# Interface mutations in a minibinder against a VapC family toxin

A helical tryptophan, set among nonpolar side chains and bordered by charged ones, marks this site on a type II toxin-antitoxin system VapC family toxin from Anaerolineae. A 68-residue minibinder meets the site with two helices.

Target sequence: MKSKFDVLIDSDAFVGWLLPADAHADHATKQFLAFEQSSTAIVTTNWVIAETATVLSHRKGQDLARLFLSMMEEGKFPIIRIDERLEEEAFAVFKTQEKKGTSMTDCANVAVMQRFAISYIYSFDRFYKHQRLDFEVVSS

Starting binder: GVEEEQDAAYRRLDAKLKRLLAEVAADPNIPSEDERQRQFFKVMLGIAQEYHAQAKEIEDAGLAAALN

Predicted structure:
């Protein structure tokens, strides 16, 4: 059965989209426009939202972080909520993988993609290229 | 300074975002919830584009001022 969602959006994609000084800003700006033009079914998670808001606040300031949260909340961006079961699956992914410093949010993304059969993740993190999973990375 | 101008620009964009999203939410002519969601996303893209243009203009002006 086909997933309701085509692409999971990671934190670094949102940061690139909203922070002009980010190394990925040009790619993310073009990619988000492409998602709209093709009517791609995009989704994120509540953990990605939390991480993104924190990163934007740190790298730029509270007002950009507030703008992002307004988009997610008032714009009703599609969200998969990490429940207790997904959290346990994310912890299992985190414990099994070997890379120092991998975020728990990335591990939750893997769990979500597996549970919801989401074929693509939009991310610049090489972590996803080293996962032996049934999904592809958009950023290349 | 540049940070204060950027903060003010964000607040104006946030207010514009909320007004436009409320218009989409209340629009009786949008034929489905799928189309309403697409319209929300279009508003978000437009606001992000405005932010990029304003932020770059403010940074460029601040850099020019700092160099003078």
């Amino acid at each position: 059965m086909k997933s309701k969602f085509d692409v999971l959006i990671d934190s670094d994609a949102f940061v690139g989209w909203l922070l002009p000084a980010d190394a990925h800003a040009d790619h993310a700006t073009k990619q988000f426009l492409a998602f709209e033009q093709s009517s791609t079914a995009i989704v994120t998670t509540n953990w990605v939202i939390a991480e993104t808001a924190t990163v934007l606040s740190h790298r730029k300031g509270q007002d950009l972080a507030r703008l992002f949260l307004s988009m997610m909340e008032e714009g009703k961006f599609p969200i998969i909520r990490i429940d207790e079961r997904l959290e346990e699956e994310a912890f299992a992914v985190f414990k099994t993988q070997e890379k120092k410093g991998t975020s728990m949010t990335d591990c939750a993304n893997v769990a979500v993609m597996q549970r919801f059969a989401i074929s693509y993740i939009y991310s610049f993190d090489r972590f996803y290229k080293h996962q032996r999973l049934d999904f592809e990375v958009v950023s290349s | 300074g540049v940070e204060e101008e950027q903060d003010a620009a964000y607040r104006r964009l946030d207010a514009k975002l909320k007004r436009l999203l409320a218009e989409v939410a209340a629009d009786p002519n949008i034929p489905s919830e799928d189309e309403r969601q697409r319209q929300f996303f279009k508003v978000m893209l437009g606001i992000a584009q405005e932010y990029h243009a304003q932020a770059k203009e403010i940074e460029d002006a601040g850099l020019a001022a700092a160099l003078n």

All structures and changes in binding described here come from computation, not experiment. Each binder mutant is made from, and compared with, the running best, initially the starting design.

## H52Y

H52Y is predicted to be neutral. On binder helix 2, His52 hydrogen bonds to the backbone of target Trp17 and rests against target Pro20. Tyrosine keeps only the proline contact, suggesting that the hydrogen bond is dispensable.

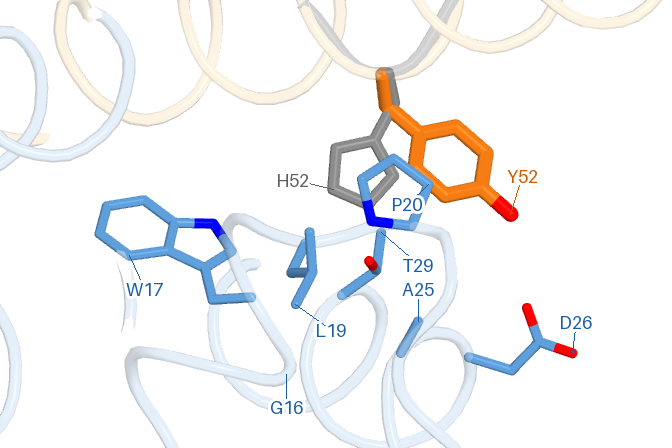
H52Y near target Trp17 and Pro20, with the old side chain in gray, the new one in orange and target residues in blue. Only one of the repeated predictions is pictured each time, with dashes for its possible hydrogen bonds; the text goes by what most predictions agree on, which may be fewer bonds.

## L21K

The calculation disfavors L21K. Leu21, on binder helix 1, lies against target Glu74 and Gly75. Lysine retains the glutamate contact but leaves the glycine and approaches target Lys76, so charge repulsion and lost packing are plausible costs.

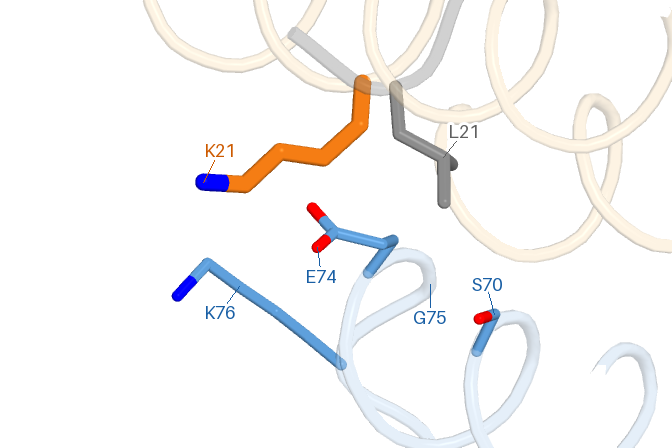
L21K beside target Glu74, Gly75 and Lys76.

## A48P

A48P leaves predicted binding about the same. Binder Ala48, in helix 2, touches target Trp17, and proline also reaches target Leu18 and Met71. Binder Met44 and Ile47 lose contact with that tryptophan and methionine, respectively, which may cancel the gain.

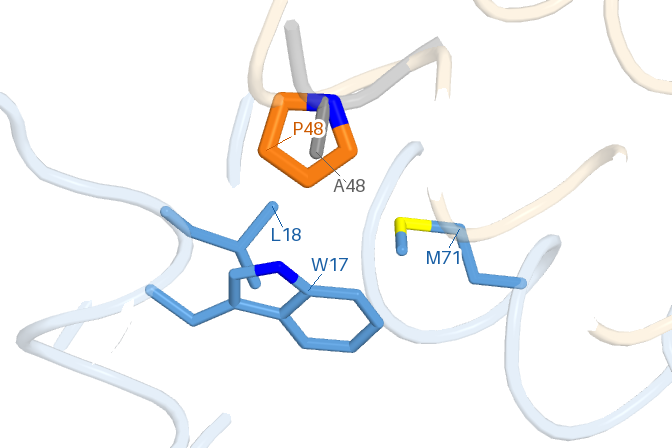
A48P with target Trp17, Leu18 and Met71.

## M44F+L45D

M44F+L45D is predicted to be strongly deleterious. In binder helix 2, Phe44 keeps the methionine's partners, target Trp17, Met71, Gly75 and Phe77. Asp45 gives up the leucine's contacts with target Trp17, Phe32 and Leu33 and sits beside the like-charged Glu36. An acid on this largely nonpolar patch is a likely liability, although neither mutation is tested alone.

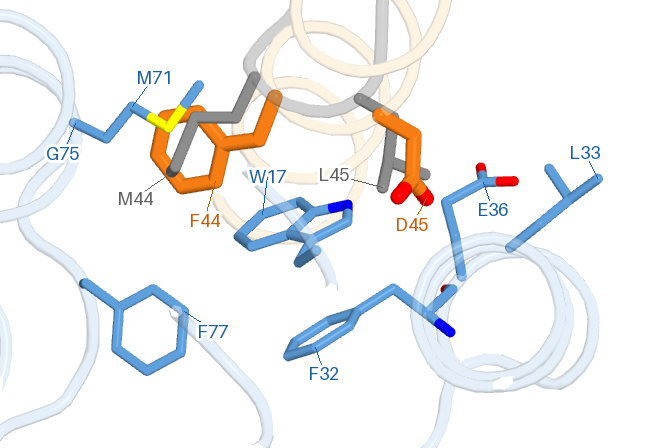
M44F+L45D among target Trp17, Phe32, Leu33, Glu36 and Met71.

## K56I

K56I comes out level in the prediction. Neither lysine nor isoleucine at this helix 2 position makes lasting contact with the target, and the packing shifts elsewhere have no evident net effect.

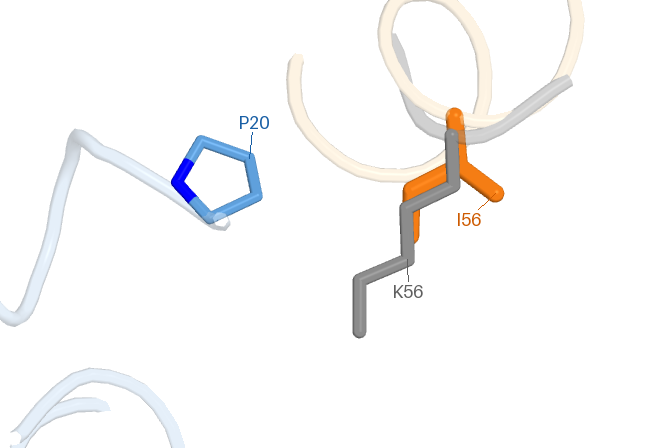
K56I shown with target Pro20.

## K18Q+F40T

Little change in affinity is expected from K18Q+F40T. Binder residue 18, on helix 1, only grazes target Ser70 and Glu74 in either form. On helix 2, Phe40 covers target Gly75 and Lys76, whereas threonine reaches only the glycine. Binder Gln37 loses its hydrogen bonds to the target backbone while binder Tyr51 gains one, possibly in compensation.

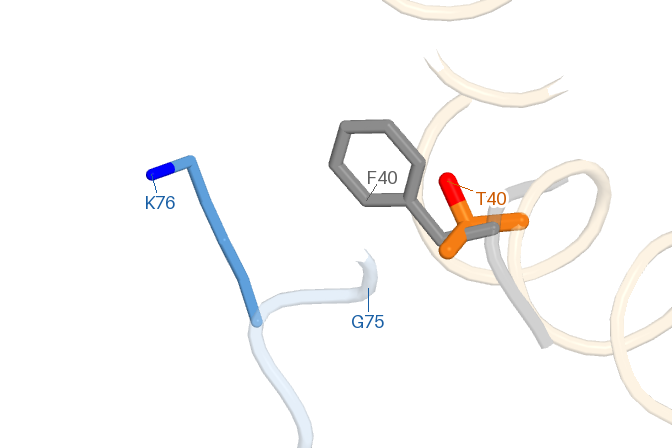
F40T beside target Gly75 and Lys76.

## F40L+L45M

The calculation neither favors nor disfavors F40L+L45M. Binder Leu40 only brushes target Gly75 and Lys76, while binder Met45 preserves the leucine's contacts with target Trp17, Phe32, Leu33 and Glu36. The ring at position 40 again appears unnecessary.

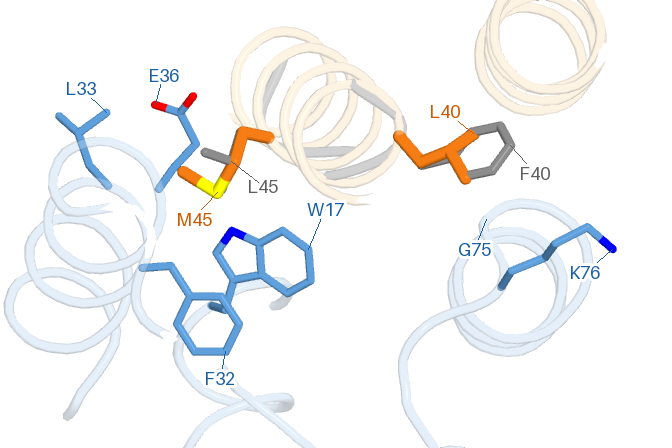
F40L+L45M with target Trp17, Phe32, Leu33, Glu36, Gly75 and Lys76.

## K56Y

K56Y is predicted to be neutral. Like lysine and isoleucine, tyrosine finds no steady partner on the target, consistent with a position outside the interface. The starting design remains the running best.

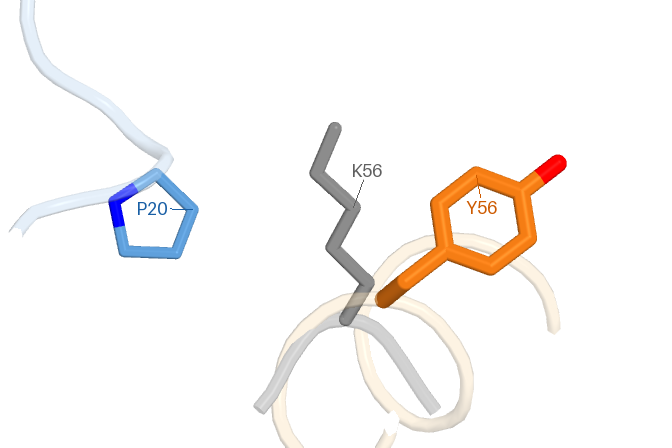
K56Y shown with target Pro20.

## L45V

L45V is predicted to boost binding and becomes the running best. Valine keeps the leucine's contacts with target Leu33 and Glu36 but no longer reaches Trp17 or Phe32, and binder Phe41 now meets the tryptophan. A shorter side chain that remains nonpolar may let this neighboring ring settle more closely. The new contact cannot be the whole explanation, since it also appears in M44F+L45D.

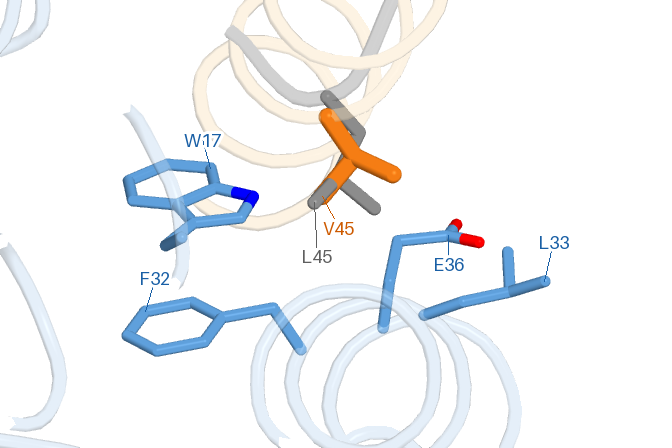
L45V against target Trp17, Phe32, Leu33 and Glu36.

## R38Y+M44K

R38Y+M44K comes out behind the L45V design in the prediction. On binder helix 2, Arg38 now only skims target Ser39, whereas tyrosine contacts and hydrogen bonds to target Glu36. Binder Lys44 keeps most of the methionine's partners and bonds to the backbone of target Gly75, but loses target Phe77. Placing a charge among nonpolar residues may outweigh the new hydrogen bonds, though the two mutations are not separated.

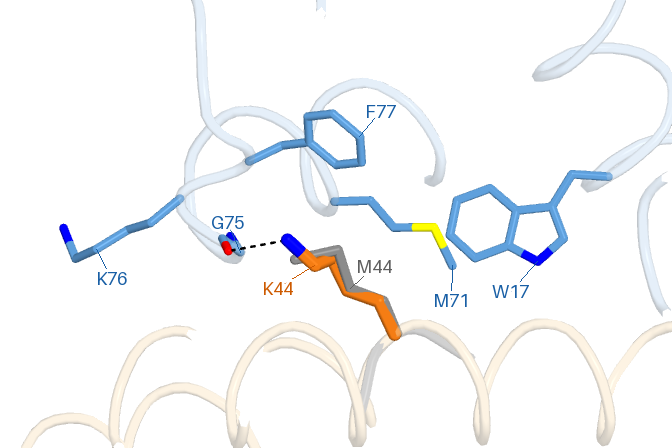
M44K among target Trp17, Met71, Gly75 and Phe77.

## K18R

K18R has no clear effect on computed binding. In the running best, binder Lys18 leans on target Glu74, and arginine extends to target Ser70 as well. The charge is conserved, and the extra reach seems to add little.

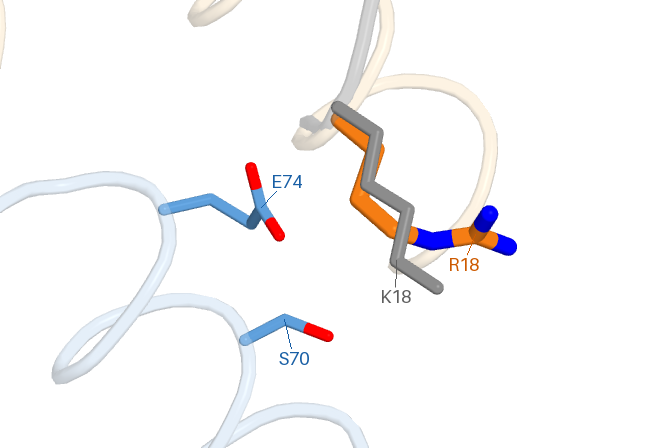
K18R beside target Ser70 and Glu74.

## F40K+Y51W

The prediction places F40K+Y51W level with the running best. Binder Lys40 stays on target Gly75 but loses Lys76. Farther along helix 2, Tyr51 lies against target Leu18 and Pro20; tryptophan keeps the proline contact and hydrogen bonds to the leucine's backbone. Either aromatic side chain appears to suit this edge of the site.

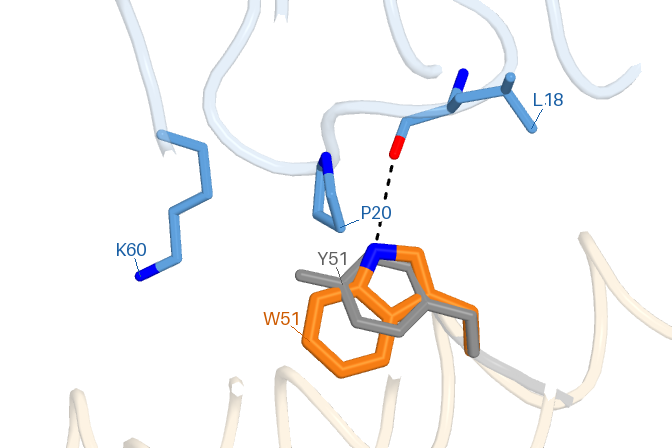
Y51W with target Leu18, Pro20 and Lys60.

## F41H

F41H is expected to reduce affinity. Phe41, on binder helix 2, sits in a pocket formed by target Trp17, Phe32, Phe35, Glu36, Ile42 and Phe77. Histidine loses Trp17, Phe32 and Phe77, suggesting that a smaller, more polar ring fills this aromatic pocket poorly.

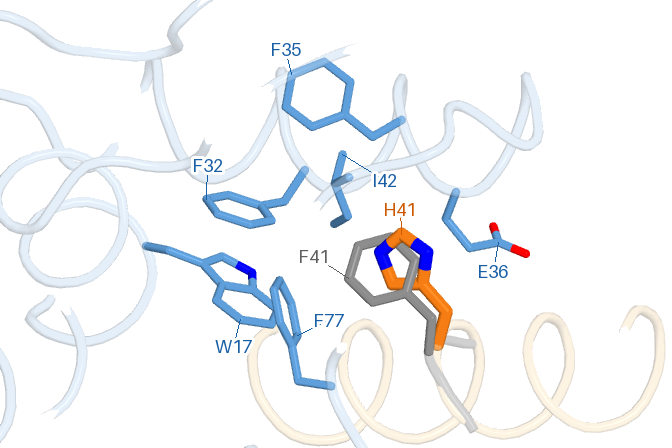
F41H among target Trp17, Phe32, Phe35, Ile42 and Phe77.

## I47H+Q49F

The calculation strongly disfavors I47H+Q49F. In binder helix 2, Ile47 rests on target Met71, while histidine makes only glancing contact there and at target Leu67. Binder Gln49 scarcely reaches target Leu33, but phenylalanine engages both Leu33 and Thr29. Elsewhere, binder Leu17 loses target Leu67, and binder Met44 loses target Phe77. Looser nonpolar packing could explain the result, and either mutation might cause it.

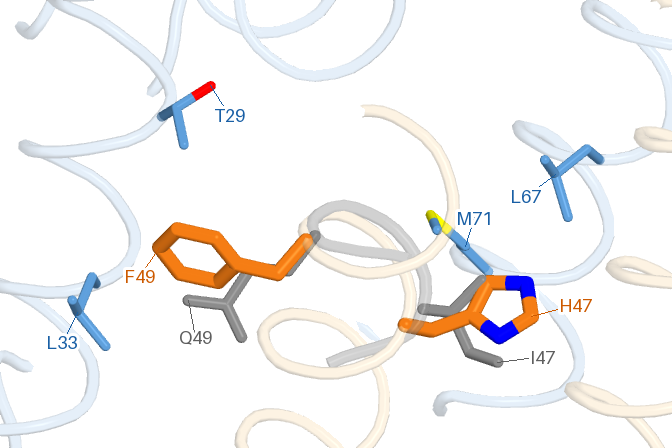
I47H+Q49F with target Thr29, Leu33, Leu67 and Met71.

## D7T+F41Y

D7T+F41Y is predicted to diminish binding. On binder helix 1, Thr7 replaces a like-charge approach to target Asp63 with a hydrogen bond, although nearby binder residues lose contacts with target Lys60 and Asp63. Binder Tyr41 bonds to the backbone of target Phe32 but leaves target Trp17. A hydroxyl in the pocket may be costly, in keeping with F41H, but its share of the effect is unresolved.

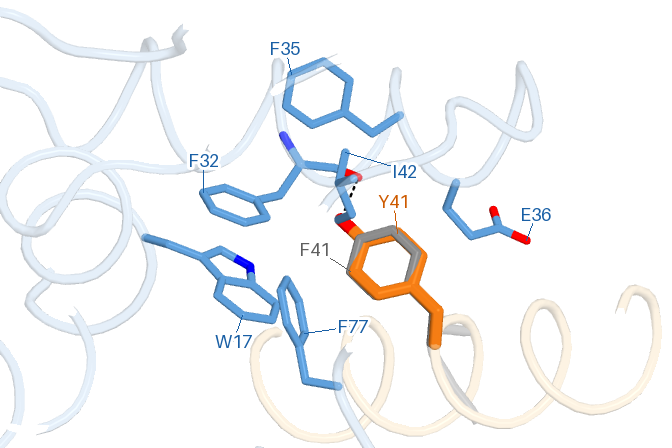
F41Y among target Trp17, Phe32, Phe35, Ile42 and Phe77.

## Y10V+Q37Y

Y10V+Q37Y comes out ahead in the prediction and joins L45V in the running best. On binder helix 1, Val10 keeps the tyrosine's contacts with target Asp63 and Leu64 and trades Lys60 for Leu67, which binder Ile47 also regains. On helix 2, Gln37 hydrogen bonds to the backbone of target Lys76 and touches Pro78; tyrosine instead lies against that lysine. Closer nonpolar packing may account for the gain, but neither mutation can be credited alone.

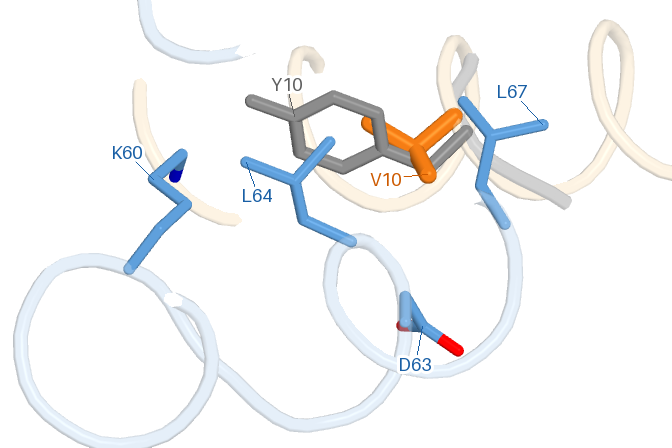
Y10V beside target Lys60, Asp63, Leu64 and Leu67.

## K42R+H52S

K42R+H52S is predicted to be neutral and is not carried forward. Lys42, on binder helix 2, already touches target Glu36, and arginine adds a salt bridge. Binder Ser52 loses the histidine's hydrogen bond to target Trp17 and its contact with Thr29, and only grazes Pro20. Binder Phe41 also loses the tryptophan. These changes may offset one another, or each may be small.

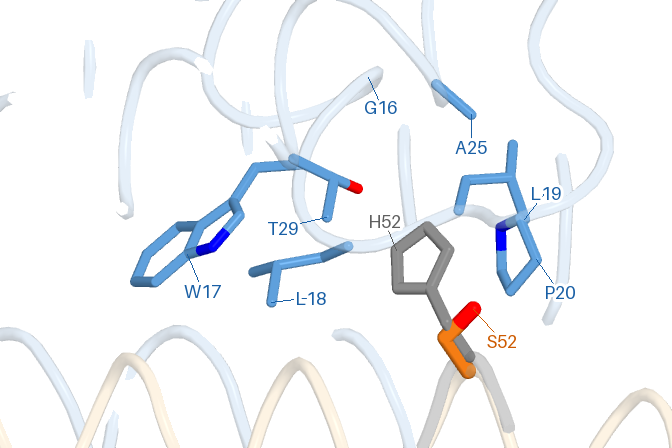
H52S near target Trp17, Pro20 and Thr29.

## Final design

The overall best carries Y10V+Q37Y+L45V. It is predicted to bind far better than the starting design, and its interface is modelled with confidence.

Final binder: GVEEEQDAAVRRLDAKLKRLLAEVAADPNIPSEDERYRQFFKVMVGIAQEYHAQAKEIEDAGLAAALN

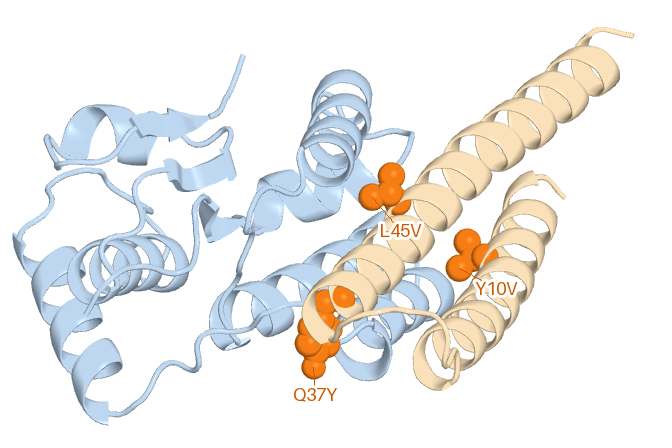
The final complex, with the target in pale blue, the binder in pale orange and the Y10V, Q37Y and L45V side chains as orange spheres.

## What the target wants from a binder

The predictions favor a nonpolar face on binder helix 2: phenylalanine at 41 in the aromatic pocket, methionine at 44 between target Trp17 and Met71, and isoleucine at 47 over target Leu67 and Met71. At binder position 45, compact valine is preferred to leucine. On helix 1, leucine at 21 is preferred to lysine, and valine at 10 is favored together with tyrosine at 37 on helix 2. The evidence is most direct for positions 21, 41 and 45, where single mutations change the outcome.

Binder positions 18, 40, 42, 48, 51, 52 and 56 tolerate the substitutions tried, with no predicted gain. The calculations argue against a positive charge at 21 and polar rings at 41 and, from paired mutations only, against charges at 44 or 45 and histidine at 47 with phenylalanine at 49. Added hydrogen bonds do not rescue the mutants that put polar groups into the nonpolar center, so the predictions favor preserving that packing first.